The starting design is an antibody Fv directed at a bacterial DUF503 domain-containing protein.

Target sequence: MIIGVLTLDFFLAYSHSLKEKRRFINSFIGRIQHRFNVSVSEVDFQDSWQRARIAVALVNSEGSMVRQVMDKILAEANDYPEAVLSGHKLDLY

Starting design: VH: QVQLQQSGAELARPGASVKLSCKASGYTFTNHYMQWLKQRPGQGLEWIGAIYPGYDVTKFTQKFKDKATLTADKSSTTAYMQLSSLASEDSAVYYCARGGRSSNLFAYWGQGTTLTVSS VL: QAVVTQESALTTSPGETVTLTCRSSTGAVTEDNYPNWVQEKPDHLFTGLIGGTSNRAPGVPARFSGSLIGDKAALIITGAQTEDEAIYFCALYFSSQWVFGGGTKLTVL

Predicted structure:
């Protein structure tokens, strides 16, 4: 059993309110939940209007499958012209 | 007042490299994407890529991934684009542009740098 | 790759309302394409006008507005001025890259 956790750090250079940040967060989480069979949530910086940390988790028997899914999610994270993907980390358990 | 001052015109031979600069002032350099664009006569504008100096994050159109290298010097607030393996199709005016607020991703522009590649 | 299509030229008169359009080869233009409008005046003087469909950049006159109309992004100039004679570019965002249209030459007579 392999549990993958992808942690994504975003900086939202053009966000000037929690409302603008929530629009980005809801769009990203919604896109990921719609396209992938994973758990996804904002896990830190909830009170910051320009920072977000989002975690994605999935379980599989194959580590290669976890990496393939997480690579696609990472590509989706880079598909926002107003967001900076400032960091990411994949942990396997 | 946001200002983007680009380096002067360049003349190059095929196969050479050139490094273009864009000096930024009037804002916090590390907090905005710097966009790079190409304009050939009759071809309109092409987006090359962008750099976010605060995190050294870069993005490129696939066409330019192996042609262009984007860097930034935070201390001089200057963005750079190096173009390699120059060919005649690289002759163009190159612009830097800064994104702004409210999804205005091309709000402020430099004056352009003309590159001529000739044998 | 996506193609962004604009009218090649339009003519208007001072005081008239003119609409410039921006079409995507991949389908309807939406908010997720982040429509941006850029003005080019003589000697390569570029200025951003509109971003995110309808948001005016700082200092842009109120006569410039943006919207989605049908399947296209639109730049609307309400009460055109002679100084609005320029080339207007549309940019749309697709899968990690920006695509610019060919530009619309606006003549104000």
């Amino acid at each position: 059993m392999i549990i993958g956790v992808l942690t994504l750090d975003f900086f939202l250079a053009y966000s000037h309110s929690l409302k603008e940040k929530r629009r980005f967060i809801n769009s990203f989480i919604g896109r990921i939940q719609h396209r992938f069979n994973v758990s996804v949530s904002e896990v830190d910086f909830q009170d910051s209007w320009q920072r977000a940390r989002i975690a994605v988790a999935l379980v599989n028997s194959e580590g290669s499958m976890v990496r393939q899914v997480m690579d696609k999610i990472l590509a989706e994270a880079n598909d926002y012209p107003e967001a900076v993907l400032s960091g990411h980390k994949l942990d396997l358990y | 007042q946001v200002q983007l001052q680009q380096s002067g015109a360049e003349l190059a031979r095929p196969g050479a490299s050139v490094k273009l600069s864009c000096k930024a002032s009037g804002y916090t350099f590390t907090n905005h994407y710097m966009q790079w664009l190409k304009q050939r006569p009759g071809q309109g504008l092409e987006w090359i890529g962008a750099i976010y100096p605060g995190y050294d994050v870069t993005k490129f159109t696939q066409k330019f991934k192996d042609k262009a290298t984007l860097t930034a010097d935070k201390s001089s607030t200057t963005a750079y684009m190096q173009l390699s393996s120059l060919a005649s199709e690289d002759s163009a005016v190159y612009y830097c542009a800064r994104g702004g607020r409210s999804s205005n991703l091309f709000a402020y522009w430099g004056q352009g740098t003309t590159l001529t590649v000739s044998s | 790759q996506a193609v962004v299509t604009q009218e090649s030229a339009l003519t208007t008169s001072p005081g008239e309302t003119v609409t410039l359009t921006c079409r995507s080869s991949t389908g309807a233009v939406t908010e997720d394409n982040y429509p941006n409008w850029v003005q080019e005046k003589p000697d390569h003087l570029f200025t951003g006008l509109i971003g995110g469909t309808s948001n005016r950049a700082p200092g842009v006159p109120a006569r410039f507005s943006g919207s989605l109309i049908g399947d296209k992004a639109a730049l609307i100039i309400t009460g055109a001025q002679t100084e609005d004679e320029a080339i207007y570019f549309c940019a749309l965002y697709f899968s990690s890259q920006w695509v610019f249209g060919g530009g619309t030459k606006l003549t104000v007579l």

All structures and binding effects described here come from computation, not measurement. Numbering is sequential along each chain, and residues without a heavy-chain or light-chain label are the target's.

The Fv sits across two target loops and their neighbouring strands. Heavy-chain Tyr33, Tyr52, Tyr55 and Val57 cover a hydrophobic patch around Phe11 and Val84. Heavy-chain His32 and Leu105 rest against Tyr14, while heavy-chain Arg101 and Ser103 hydrogen-bond to His16 and Glu82, respectively. The light chain meets Asp79 through Glu82.

## Candidate 1

Per the model, heavy-chain p.Tyr55Glu and p.Gly100Pro with light-chain p.Tyr93Leu and p.Ser96Pro probably lower affinity. No reliable pose emerges. Plausible costs include placing a charge beside Phe11 and Val84 and removing the ring that covers Asp79 to Pro81.

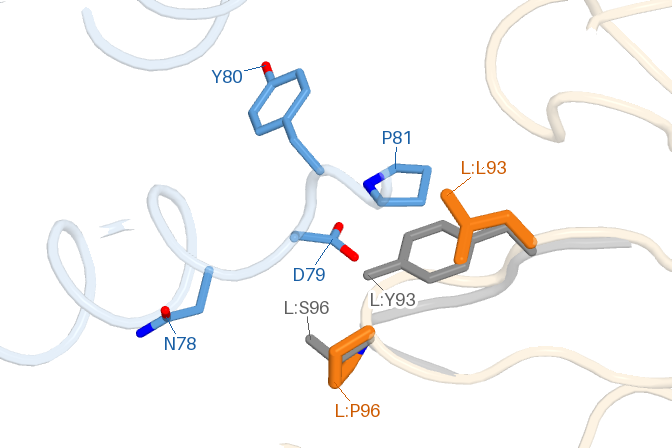
Light-chain p.Tyr93Leu and p.Ser96Pro are overlaid on the earlier pose near Asn78 to Pro81, with old side chains gray, new ones orange and target residues blue. Here and below, any dashes link polar atoms that lie close in one sampled model; some don't hold up in repeat predictions, and the text doesn't count them.

## Candidate 2

The predicted effect of heavy-chain p.Tyr33Trp and p.Leu105Arg on affinity is detrimental. Both new side chains lie against Tyr14, but the replaced tyrosine's hydrogen bond to the Ala83 backbone disappears. Heavy-chain Lys59 picks up that backbone, which apparently does not offset bonds lost elsewhere to His16, Glu82 and Asp79.

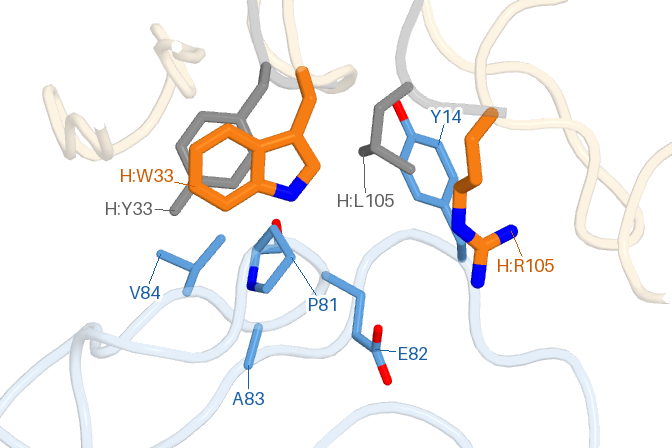
Heavy-chain p.Tyr33Trp and p.Leu105Arg appear with Tyr14, Ala83 and Val84.

## Candidate 3

Carrying heavy-chain p.Tyr52Trp, p.Lys59Gln and p.Ser102Lys with light-chain p.Tyr93Leu, the modelled complex appears far less stable than the running best. The edits alter residues that cover Phe11, Ala13, Val84 and Pro81 and bond to the Tyr80 backbone. Without a dependable pose, the cause remains unassigned.

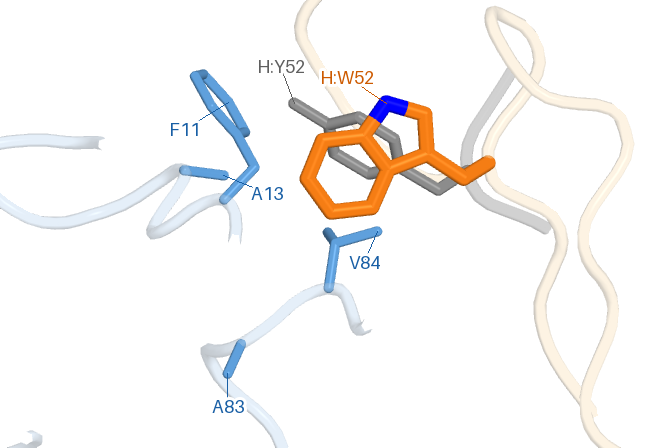
Heavy-chain p.Tyr52Trp is overlaid on the earlier pose beside Phe11, Ala13 and Val84.

## Candidate 4

Built from the running best, the heavy-chain p.Asn31Arg variant is predicted to bind neither more strongly nor more weakly. The asparagine only grazes Ala13, whereas the arginine lies against Phe11. However, heavy-chain Tyr55 loses Phe11 and heavy-chain Tyr52 loses Ala13, suggesting that packing is merely redistributed. The edit is not kept.

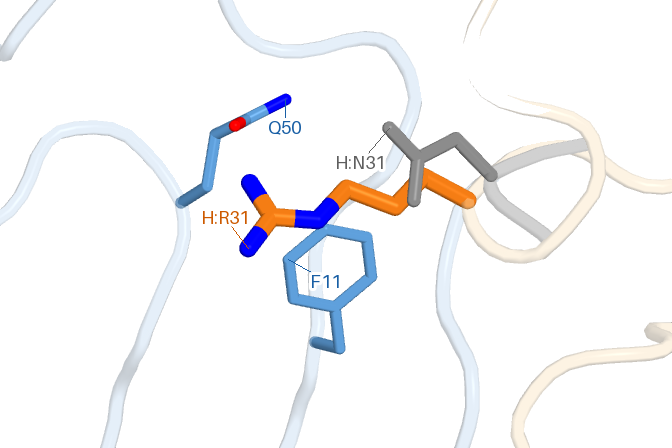
Heavy-chain p.Asn31Arg is shown with Phe11 and Gln50.

## Candidate 5

Per the model, heavy-chain p.Asn31Arg, p.Tyr55Met and p.Gly99Val with light-chain p.Tyr34Lys probably lower affinity sharply. The Fv cannot be placed with confidence. Aromatic rings facing Phe11 and Pro81 are removed, and valine may crowd the space beside Tyr14.

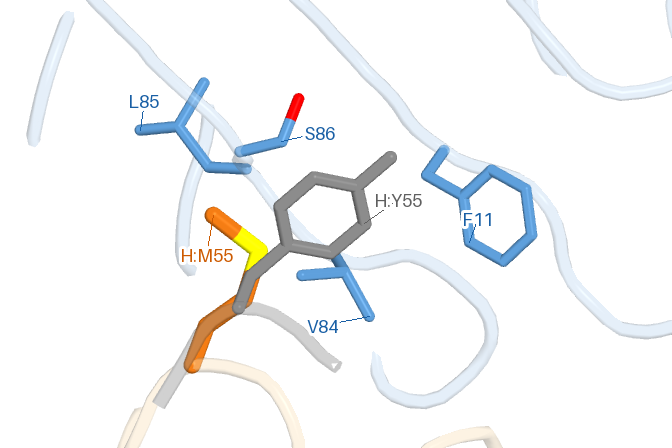
Heavy-chain p.Tyr55Met appears with Phe11, Val84 and Ser86.

## Candidate 6

The predicted effect of heavy-chain p.Gly100Ile on affinity is beneficial, and this candidate becomes the running best. Like the glycine, the isoleucine makes little contact itself. Around it, Tyr14 gains hydrogen bonds to heavy-chain His32 and the heavy-chain Gly99 backbone, plus packing from heavy-chain Arg101, while losing its bond to the heavy-chain Tyr33 backbone. Replacing a flexible glycine may settle the loop around Tyr14.

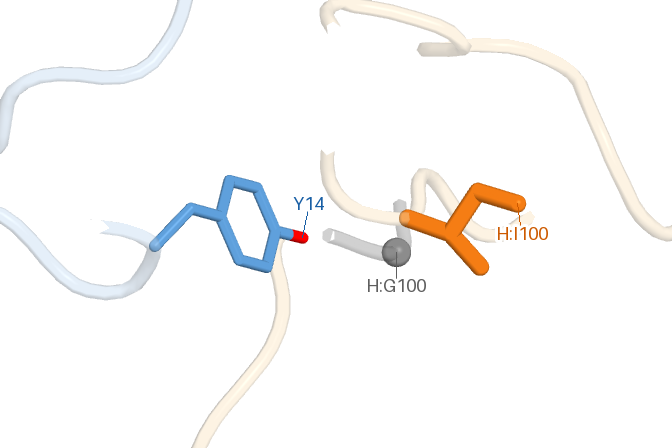
Heavy-chain p.Gly100Ile is shown beside Tyr14.

## Candidate 7

Carrying heavy-chain p.Gly99Ser and p.Ser102His with light-chain p.Tyr93Asp and p.Ser95Tyr, the modelled complex appears about as stable as the running best. The new tyrosine reaches Arg35 and Glu76, and the histidine's backbone bonds to Glu82. Conversely, the serine loses glycine's bond to Tyr14, and the aspartate trades aromatic packing for a like charge near Asp79. These effects may cancel, and no edit is retained.

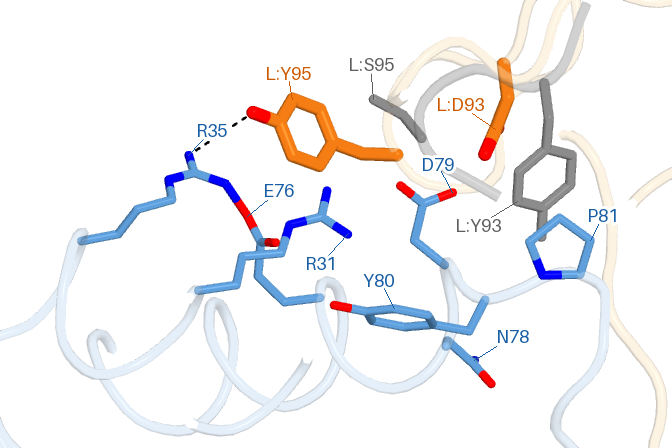
Light-chain p.Tyr93Asp and p.Ser95Tyr appear with Arg35, Glu76 and Asp79.

## Candidate 8

The variant adding heavy-chain p.Tyr33Trp, p.Tyr55Phe and p.Ser102Gly and light-chain p.Tyr93Phe to the running best is predicted to be the stronger binder. The tryptophan keeps Val84, packs against Glu82 and bonds to the Pro81 and Glu82 backbones in place of Ala83. The glycine adds a backbone bond to Glu82. Both phenylalanines preserve ring packing, although the light-chain one gives up a bond to Asn78, suggesting that these hydroxyls are dispensable. All four edits carry forward, their separate contributions unresolved.

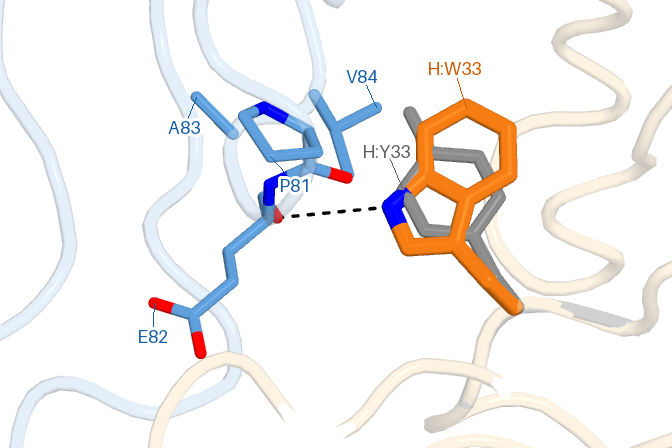
Heavy-chain p.Tyr33Trp is shown with Pro81 to Val84.

## Candidate 9

Per the model, heavy-chain p.Trp33Met, p.Gly99Val and p.Ser103Tyr with light-chain p.Ser96Thr probably reduce affinity greatly. The replaced residues all make hydrogen bonds, to partners including Tyr14, Asp79 and Glu82. Disruption of that network is plausible, but no trustworthy pose is available to show it.

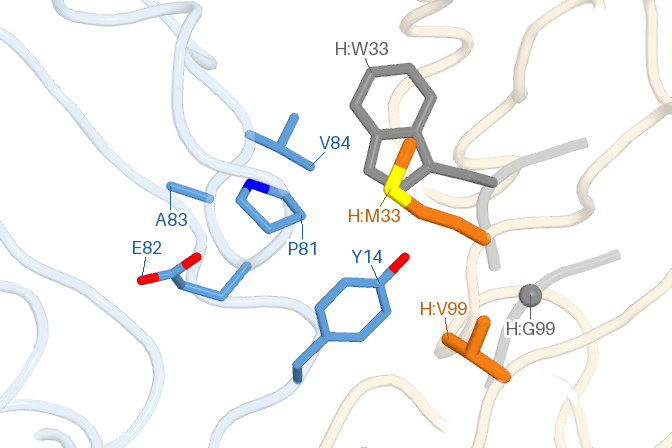
Heavy-chain p.Trp33Met and p.Gly99Val appear with Tyr14, Glu82 and Val84.

## Candidate 10

The expected effect of heavy-chain p.Lys59Glu on affinity is strongly detrimental. Both side chains only skim the target near Asn78, so direct contact explains little. Charge reversal may be unfavorable near a segment bearing Asp79 and Glu82. Heavy-chain Trp33 also loses its hold on Glu82.

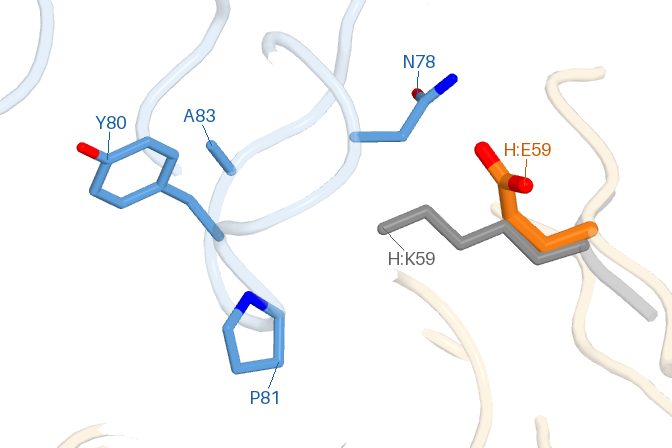
Heavy-chain p.Lys59Glu is shown with Asn78, Tyr80, Pro81 and Ala83.

## Candidate 11

Carrying heavy-chain p.Phe55Tyr and p.Gly99Ile, the modelled complex appears much less stable than the running best. Its pose is uncertain. Earlier designs accommodate this tyrosine against Phe11 and Val84, so suspicion falls on the isoleucine, whose branched side chain may prevent the backbone from bonding to Tyr14.

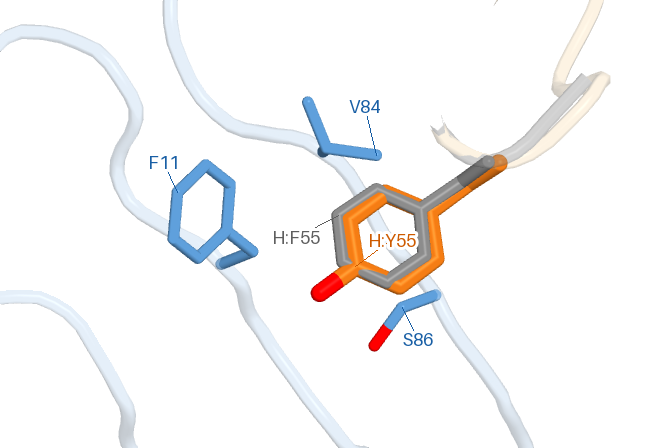
Heavy-chain p.Phe55Tyr appears with Phe11, Val84 and Ser86.

## Candidate 12

Built from the running best, the heavy-chain p.Val57Leu and p.Arg101Lys variant is predicted to be a far weaker binder. The leucine still meets Val84. The lysine keeps arginine's packing against Tyr14 and His16, but not its hydrogen bond to His16 or salt bridge with Glu20. Either edit could be responsible.

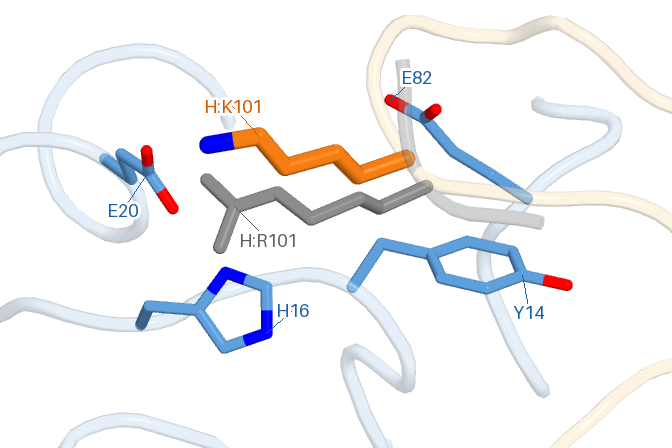
Heavy-chain p.Arg101Lys is shown with Tyr14, His16 and Glu20.

## Candidate 13

Per the model, heavy-chain p.Trp33Lys probably causes a large drop in affinity. The lysine still touches Val84 and bonds to the target backbone, but the Glu82 contacts vanish and heavy-chain Phe55 no longer packs against Val84. A slender, charged chain seems a poor substitute for a broad ring at this hydrophobic patch.

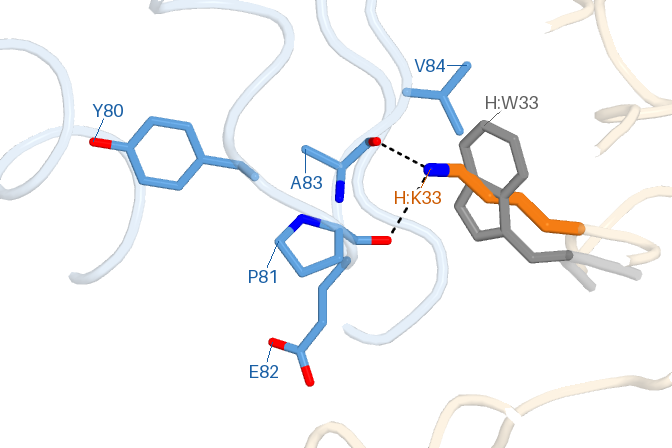
Heavy-chain p.Trp33Lys appears with Tyr80 to Val84.

## Candidate 14

The computed effect of heavy-chain p.Val57Leu alone on affinity is strongly detrimental. Valine packs against Val84, whereas the longer leucine only brushes it. Heavy-chain His32 loses its bond to Tyr14 and heavy-chain Trp33 loses Glu82, suggesting that the extra bulk shifts the fit. This edit could account for candidate 12, leaving the cost of that candidate's lysine unknown.

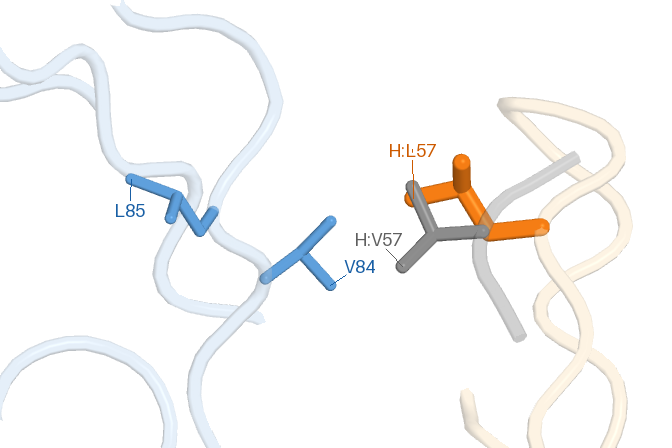
Heavy-chain p.Val57Leu is shown with Val84 and Leu85.

## Candidate 15

Carrying heavy-chain p.Leu105Phe and light-chain p.Ser96Pro, the modelled complex appears more stable than the running best. The phenylalanine covers Pro81 and Glu82, which the leucine scarcely reaches. The proline stays against Asn78 but gives up serine's hydrogen bonds to Asn78 and Asp79. Light-chain Ser95 now bonds to both, perhaps because proline stiffens the loop. The gains apparently outweigh losses that include a salt bridge from light-chain Asp32 to Arg31, and both edits are kept.

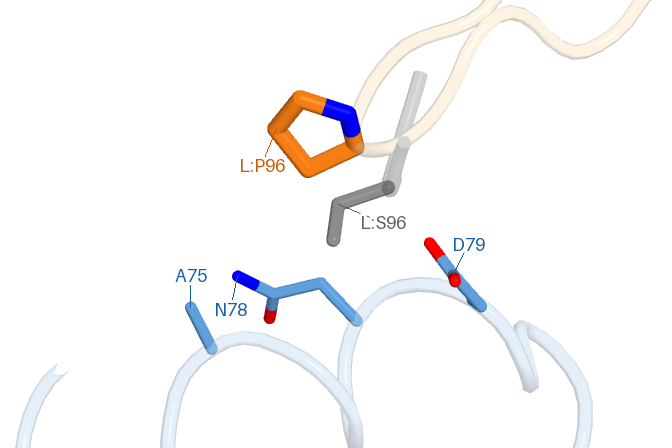
Light-chain p.Ser96Pro appears with Ala75, Asn78 and Asp79.

## Candidate 16

The variant adding heavy-chain p.Val57Ile, p.Gly99Thr, p.Arg101Phe and p.Phe105Asn to the running best is predicted to bind far more weakly. No convincing pose results. Crowding near Val84 or Tyr14, removal of the charge paired with Glu20 and loss of the ring over Pro81 are all possible causes.

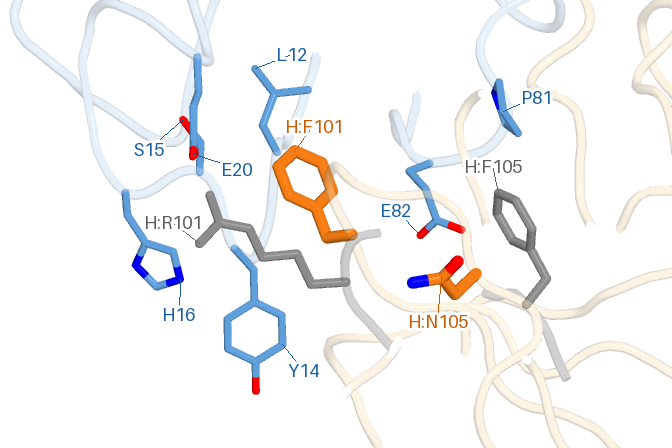
Heavy-chain p.Arg101Phe and p.Phe105Asn are shown with Tyr14, His16, Glu20, Pro81 and Glu82.

## The resulting design

Candidate 15 is the overall best, with predicted binding far better than the starting design's. It carries heavy-chain p.Tyr33Trp, p.Tyr55Phe, p.Gly100Ile, p.Ser102Gly and p.Leu105Phe, and light-chain p.Tyr93Phe and p.Ser96Pro.

Final design: VH: QVQLQQSGAELARPGASVKLSCKASGYTFTNHWMQWLKQRPGQGLEWIGAIYPGFDVTKFTQKFKDKATLTADKSSTTAYMQLSSLASEDSAVYYCARGIRGSNFFAYWGQGTTLTVSS VL: QAVVTQESALTTSPGETVTLTCRSSTGAVTEDNYPNWVQEKPDHLFTGLIGGTSNRAPGVPARFSGSLIGDKAALIITGAQTEDEAIYFCALFFSPQWVFGGGTKLTVL

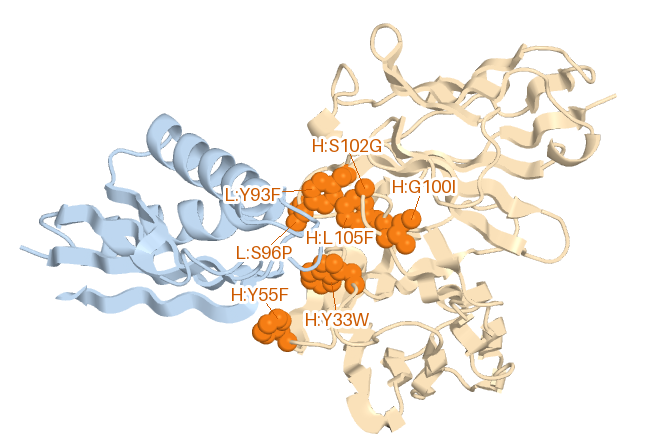
The whole final complex shows the target in pale blue and the binder in pale orange, with side chains that differ from the start as orange spheres.

The predictions favor aromatic cover on two target surfaces. Heavy-chain Trp33, Tyr52 and Phe55, with compact heavy-chain Val57, enclose the Phe11 and Val84 patch. Heavy-chain Phe105 and light-chain Tyr34 and Phe93 surround Pro81.

The favored polar partners are heavy-chain His32 and the heavy-chain Gly99 backbone for Tyr14, heavy-chain Arg101 for His16 and Glu20, heavy-chain Ser103 for Glu82, and light-chain Ser95 for Asn78 and Asp79. Heavy-chain Ile100, and possibly light-chain Pro96, seem to help by positioning their neighbours.

The predictions argue most directly against lysine at heavy-chain 33, leucine at heavy-chain 57 and glutamate at heavy-chain 59. Beta-branched residues at heavy-chain 99 also look best avoided: every candidate carrying one fares far worse, although always alongside other edits.